# Reshaping a minibinder against ketopantoate reductase

The starting design is a 69-residue minibinder that lays its second helix across a largely helical surface, with its first helix and loops touching the edges. Its target is the C-terminal domain of a PanE/ApbA ketopantoate reductase from the Terrabacteria group.

Target: MLNVGVNQTCMVYGTTYGGVINEEEPHRTFISAMREVIAVANAEGIALSEKELNMYVSLIASLQPDLMPSMAQDRINKKPCEVDAFSGKLIELAERHGLHVPVNRFLNRQAKEIESEYI

Starting design: MSIAERIRRALEEAPDEEARRFFFQWFLSLFEDLLENIDEDYETEGMTYEDAVEIRRELRELLEELDAQ

Backbone model:
């Protein structure tokens, strides 16, 4: 399983849960991507907010900083299609509502390029 | 209200089934990742290991209900 927020960010930057929390660029990218997810959810009538984002950030920050999502590392080899199932679907939902999700598009594109080079 | 109940209510109010399924799967994936990386002594922000297990179970059941239509 590949979570749109943390898993893609870790995969693209080659970093860990600690990196996503503590390194400026991965952290900023992760937060921006999550805010795009929230905006799409709200357009679909799903009442997500910064409260859910803050909960998610707190959970990630509580993990051992050197851990990496197993899906980001192992999934490069097993299920390239799952990246499309999550981030590709998010982009599709955003387009239905005329919403821009540039950070998720960047992450989706970079993840696909990494997978194409490996396969 | 628990985190699981808030997520469930927010997602059940979504009129579009495709969007609702996507966000259920999205939250389920979050708690599956969490549980792979914590032990039974885990606690943060009032969320215990047992809370995460229950949330995962509830999200799985709701997703199965959507699949059954």
């Amino acid at each position: 399983m590949l979570n749109v927020g943390v898993n893609q960010t870790c995969m693209v930057y080659g970093t860990t849960y600690g990196g996503v929390i503590n390194e400026e660029e991965p952290h900023r990218t992760f937060i921006s991507a999550m805010r795009e997810v929230i905006a799409v959810a709200n357009a679909e009538g799903i009442a997500l907010s910064e409260k859910e984002l803050n909960m998610y950030v707190s959970l990630i920050a509580s993990l051992q900083p050197d851990l990496m999502p197993s899906m980001a590392q192992d999934r490069i080899n097993k299920k390239p299609c799952e990246v499309d199932a999550f981030s590709g679907k998010l982009i599709e939902l955003a387009e239905r509502h005329g919403l821009h999700v540039p950070v998720n598009r960047f992450l989706n594109r970079q993840a696909k390029e990494i997978e194409s080079e490996y396969i | 209200m628990s985190i699981a109940e808030r997520i469930r209510r927010a997602l059940e109010e979504a009129p579009d089934e495709e969007a609702r399924r996507f966000f259920f799967q999205w939250f389920l994936s979050l708690f599956e990742d969490l549980l792979e990386n914590i032990d039974e002594d885990y606690e943060t922000e009032g969320m215990t290991y047992e809370d995460a297990v229950e949330i995962r179970r509830e999200l799985r059941e709701l997703l199965e209900e959507l699949d059954a239509q």

All structures and binding outcomes here are computed predictions, with nothing measured. Each candidate alters the baseline, the best binder so far, and is compared with it.

## 1. D16N and S29K

Binder D16 pairs with target R96 near target E44, while binder S29 grazes target M1, L2 and N3. What do D16N and S29K do?

Prediction: Predicted binding is essentially unchanged. N16 hydrogen-bonds to target E44 and K29 to target S70, perhaps offsetting the lost salt bridge. Neither is kept.

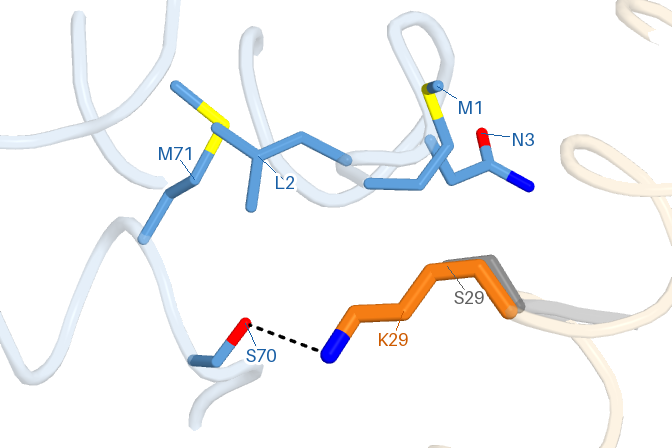
S29K near target M1, L2, N3 and S70, with the old side chain gray, the new orange and target residues blue. These views use one predicted model apiece and draw its polar contacts as dashes; some don't hold up in repeat predictions, and the text doesn't count them.

## 2. S29G

Does S29G matter, given the serine's light contact with target M1, L2 and N3?

Prediction: The predicted effect is neutral, and the baseline stands. Glycine only brushes target M1, suggesting the serine contributes little.

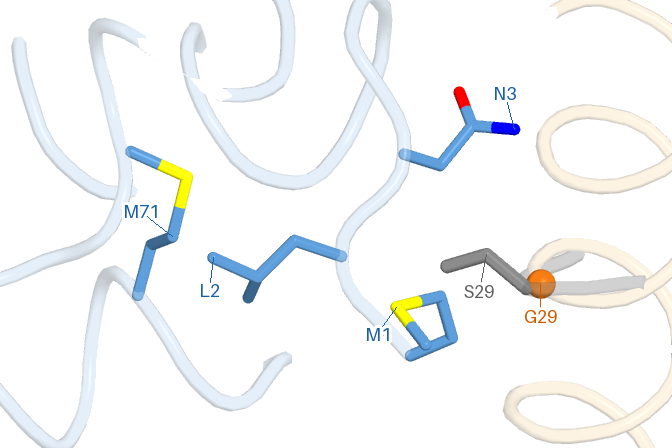
S29G beside target M1, L2 and N3.

## 3. D33E

Binder D33 hydrogen-bonds to target N7. What follows from lengthening it with D33E?

Prediction: The candidate matches the baseline in silico and is set aside. E33 bonds to target Y17 and the S70 backbone and rests against target P69, apparently an even trade.

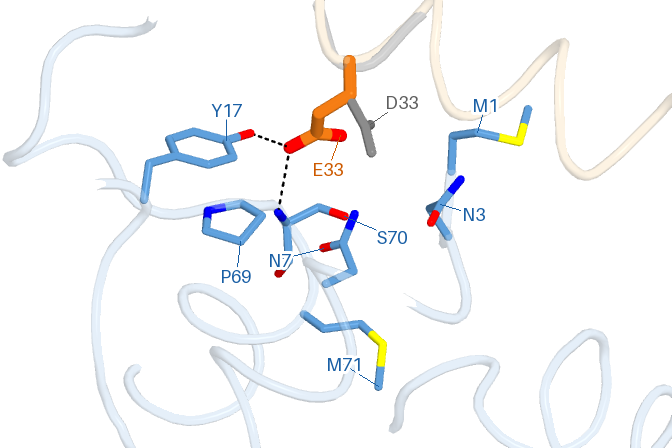
D33E among target N7, Y17, P69 and S70.

## 4. F23A, E32P and E45S

Binder F23 nestles against target V40, A41 and I46; binder E32 grazes target M1, and binder E45 touches target S58. How do F23A, E32P and E45S fare?

Prediction: They are expected to reduce affinity sharply and are dropped. No reliable pose emerges. Alanine probably leaves a cavity, and proline may disrupt the second helix, but their effects cannot be separated.

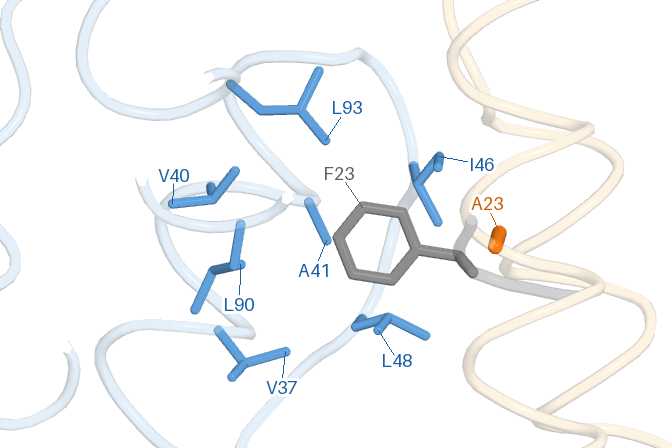
F23A laid onto the earlier pose, near target V40, A41 and I46.

## 5. F27R and E36L

Binder F27 leans on target L48, and binder E36 skims target S70. What happens with F27R and E36L?

Prediction: Predicted binding is reduced, so the baseline stays. The binder's placement becomes uncertain. A charge beside leucine could be costly, though E36L may contribute.

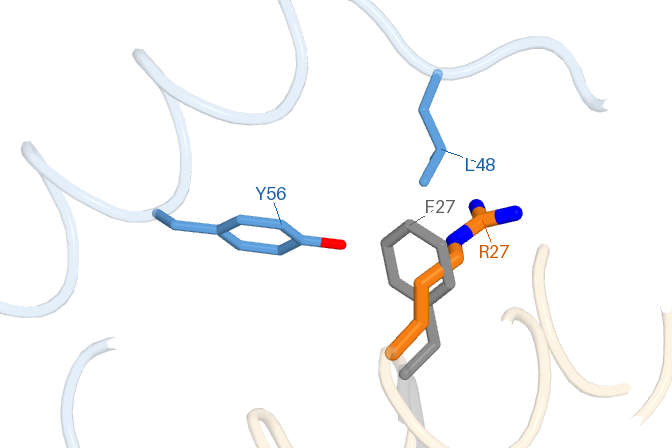
F27R beside target L48 and Y56.

## 6. I3R and L30R

Binder I3 contacts target M55, and binder L30 contacts target Y56. What do I3R and L30R bring?

Prediction: The candidate greatly underperforms in silico and is discarded. It has no dependable pose, perhaps because one or both hydrophobic sites cannot accommodate a long, charged side chain.

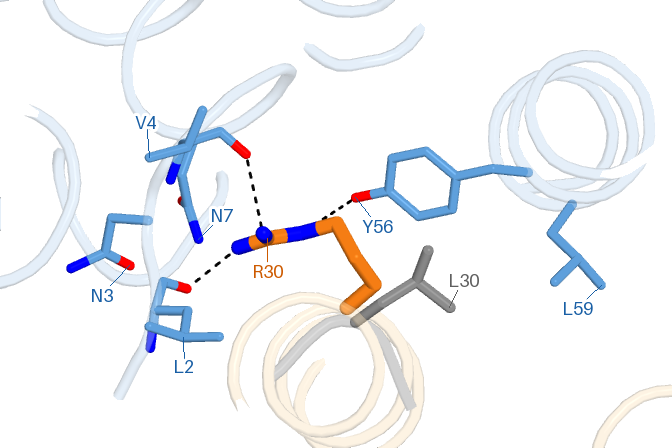
L30R near target N3, Y56 and L59.

## 7. F23Y and E32R

With binder F23 against target V40, A41 and I46, and binder E32 hardly reaching target M1, what comes of F23Y and E32R?

Prediction: Expected affinity holds about level, and neither is retained. Y23 keeps similar packing and hydrogen-bonds to the backbone of target V37 and A41, while R32 has no stable partner. Either aromatic ring seems to fit.

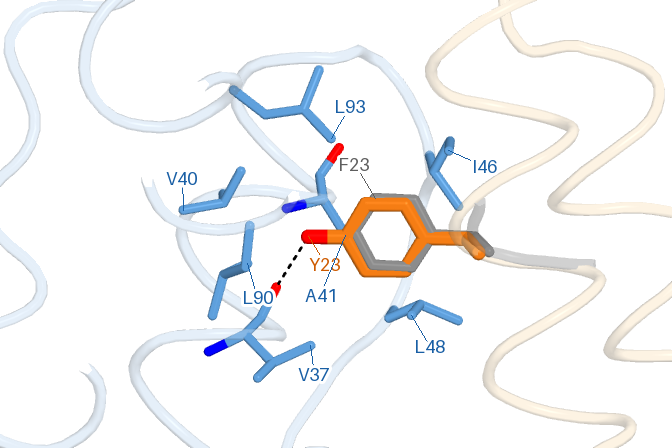
F23Y among target V37, A41 and I46.

## 8. W26F

Binder W26 sits against target V4, M34 and V37. How does the smaller ring of W26F compare?

Prediction: Predicted binding is about the same, so tryptophan stays. F26 contacts target L2, N3, V4 and M34, which may compensate for losing target V37.

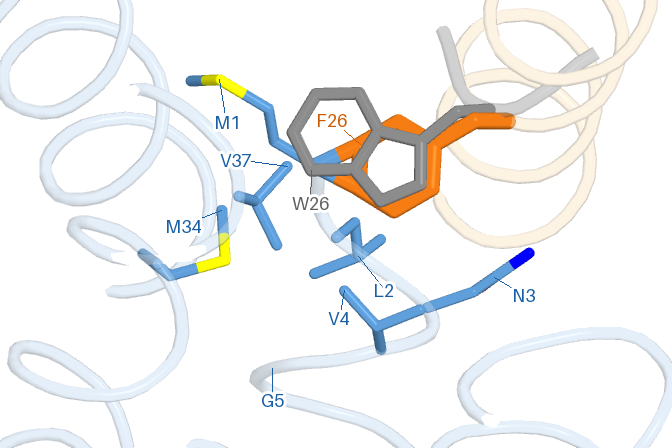
W26F near target V4, M34 and V37.

## 9. F27H, S29G and D33E

Binder F27 touches target L48, binder S29 grazes the target's first residues, and binder D33 bonds to target N7. What results from combining F27H, S29G and D33E?

Prediction: The trio is predicted to improve binding and enters the baseline. H27 hydrogen-bonds to target Y56, E33 bonds to target N7, Y17 and S70, and binder W26 adds packing against target L48 and Y56. S29G and D33E are each neutral alone, so the gain may come from histidine or from the combination.

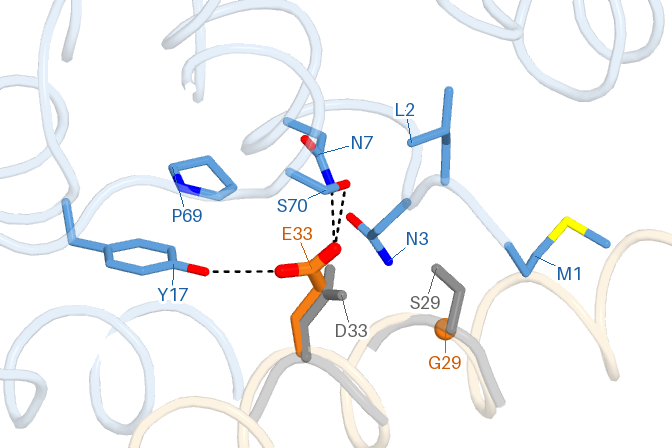
D33E and S29G near target N3, N7, Y17 and S70.

## 10. L34K

Binder L34 lies against target L59. What does L34K do?

Prediction: The predicted effect is strongly negative, and leucine stays. No convincing pose remains, plausibly because lysine brings a charge into a hydrophobic contact.

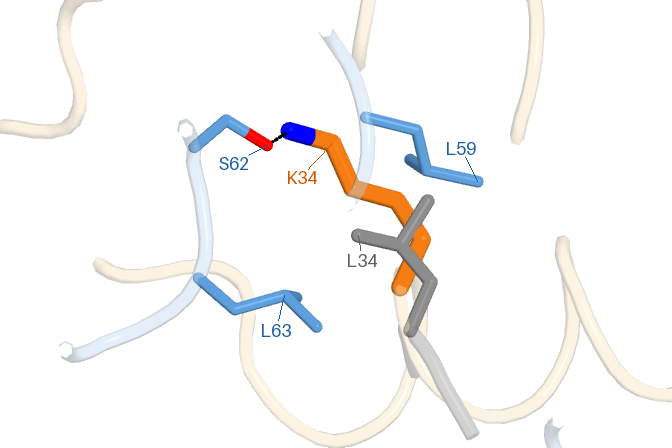
L34K beside target L59, S62 and L63.

## 11. E18R, E32Q and L34M

Binder E18 forms a salt bridge with target K89, binder E32 brushes target M1, and binder L34 meets target L59. How do E18R, E32Q and L34M perform?

Prediction: Together they are predicted to impair binding and are dropped. R18 loses the bridge and binder E33 loses a bond to target S70, while Q32 and M34 preserve the old contacts. Charge reversal is a plausible cause, though not isolated.

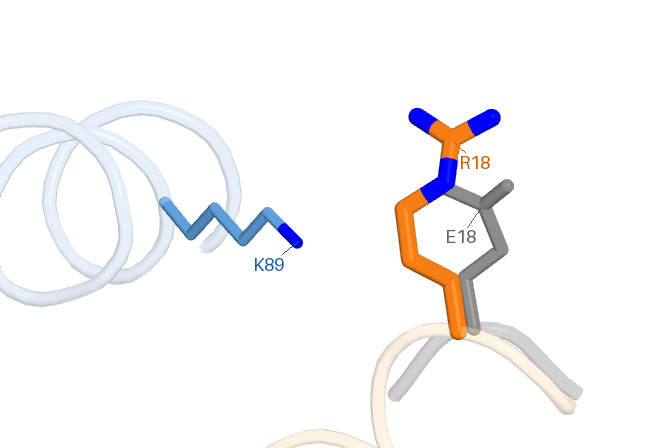
E18R near target K89.

## 12. L30Q

Binder L30 now touches target N3, Y56 and I60. What is the effect of L30Q?

Prediction: This candidate outperforms the baseline in silico and replaces it. Q30 still rests on target Y56 and adds a hydrogen bond to target N3. A neutral amide seems suited to this partly polar site, even as binder E33 loses a bond to target S70.

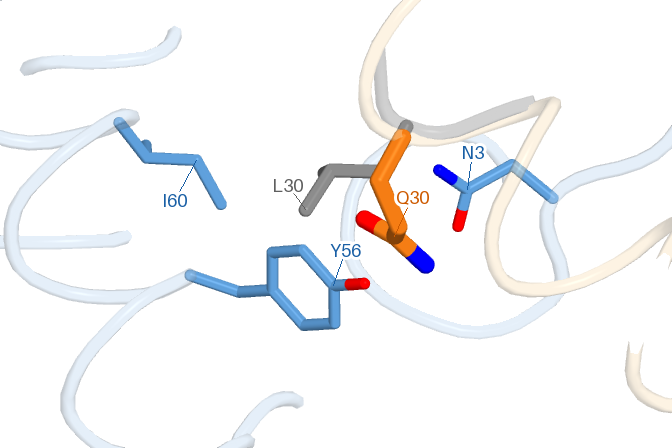
L30Q among target N3, Y56 and I60.

## 13. L11I and T48S

Binder L11 contacts target I46, while binder T48 has no lasting partner. Where do L11I and T48S lead?

Prediction: They are expected to enhance affinity, and both carry forward. I11 stays on target I46, S48 remains unengaged, and binder A10 gains a backbone-to-backbone hydrogen bond with target A47. The first helix may seat better, though neither change can be credited alone.

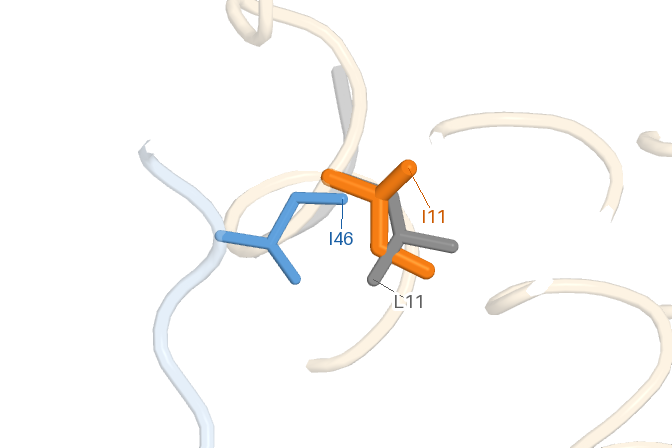
L11I beside target I46.

## 14. I7V and E18K

Binder I7 skims target Y56, and binder E18 pairs with target K89 and R96, near target E92. What follows from I7V and E18K?

Prediction: Predicted binding is greatly reduced, and both are rejected. V7 meets target M55, but K18 has no steady partner and the backbone bond to target A47 disappears. As in candidate 11, a positive residue at binder position 18 may be repelled, although I7V could share the blame.

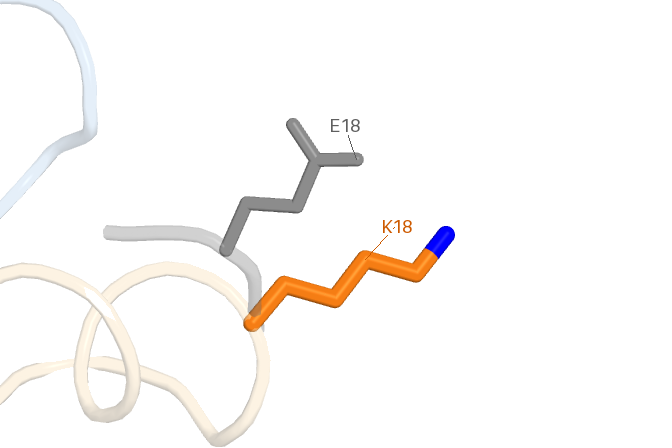
E18K with the old binder laid onto the new pose and no target residue close enough to draw.

## 15. F24Y and N37S

Binder F24 makes no consistent contact, while binder N37 bonds to target Y17 and touches target L63 and L67. How do F24Y and N37S fare?

Prediction: The predicted effect is positive, and both join the baseline. Y24 remains unengaged and S37 keeps only target L63. Binder E33 swaps its bond to target Y17 for the target S70 backbone, and binder L34 leaves target L59. These contacts do not explain the gain.

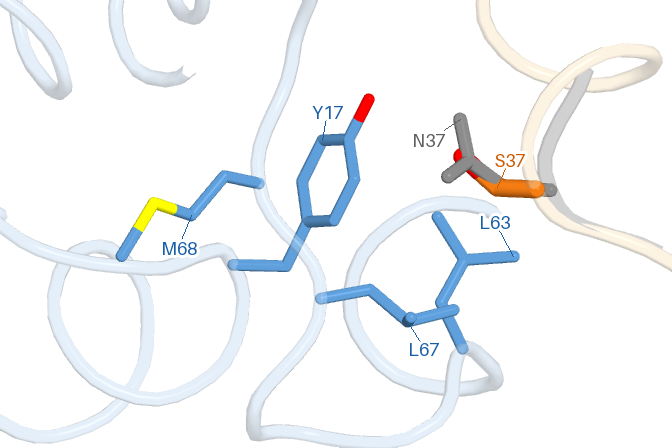
N37S near target Y17, L63 and L67.

## 16. A14Y and H27L

Binder A14 touches target I46, and binder H27 hydrogen-bonds to target Y56. What happens with A14Y and H27L?

Prediction: The pair is predicted to impair binding severely and is not kept. No trustworthy pose is found. Tyrosine may crowd the target loop, and leucine cannot make histidine's hydrogen bond; either could matter.

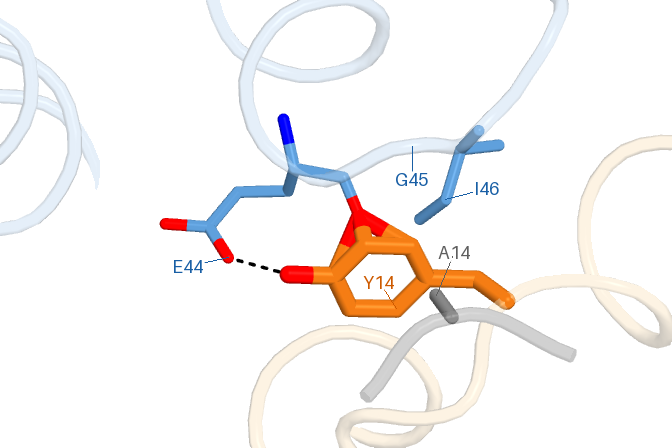
A14Y beside target E44, G45 and I46.

## What the target wants

The best design is candidate 15, which far outperforms the start in silico and has a confidently predicted interface. It carries L11I, F24Y, F27H, S29G, L30Q, D33E, N37S and T48S.

Final design: MSIAERIRRAIEEAPDEEARRFFYQWHLGQFEELLESIDEDYETEGMSYEDAVEIRRELRELLEELDAQ

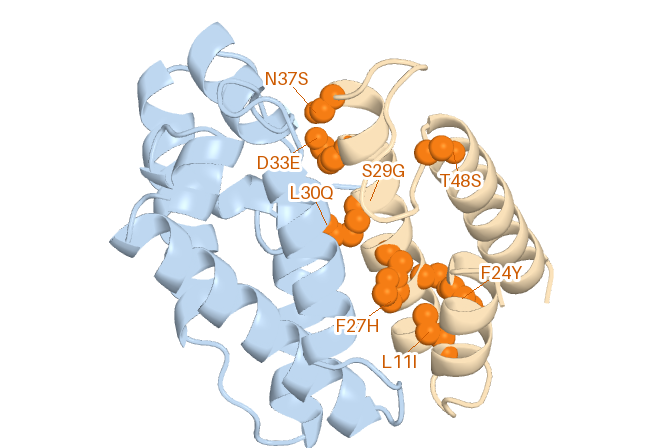
The final complex, with the target pale blue, the binder pale orange and side chains that differ from the start as orange spheres.

The predictions favor an aromatic core on the binder's second helix: F22 against target F86, L90 and L93, F23 against target V37, V40 and I46, and W26 against target M34 and Y56. Tyrosine at 23 and phenylalanine at 26 appear tolerated.

Beside that core, they favor hydrogen-bonding side chains on the binder: H27 for target Y56, Q30 for target N3, and E33 for target N7 and S70. Only Q30 shows its benefit as a lone change. At the edge, the favored binder keeps acidic E18 facing target K89, with hydrophobic I11 and small A14 against target I46.

The predictions argue directly against lysine at binder position 34. With less certainty, because these changes come in groups, they also disfavor a positive charge at 18, arginine at 3, 27 or 30, leucine at 27, alanine at 23, proline at 32 and a bulky ring at 14.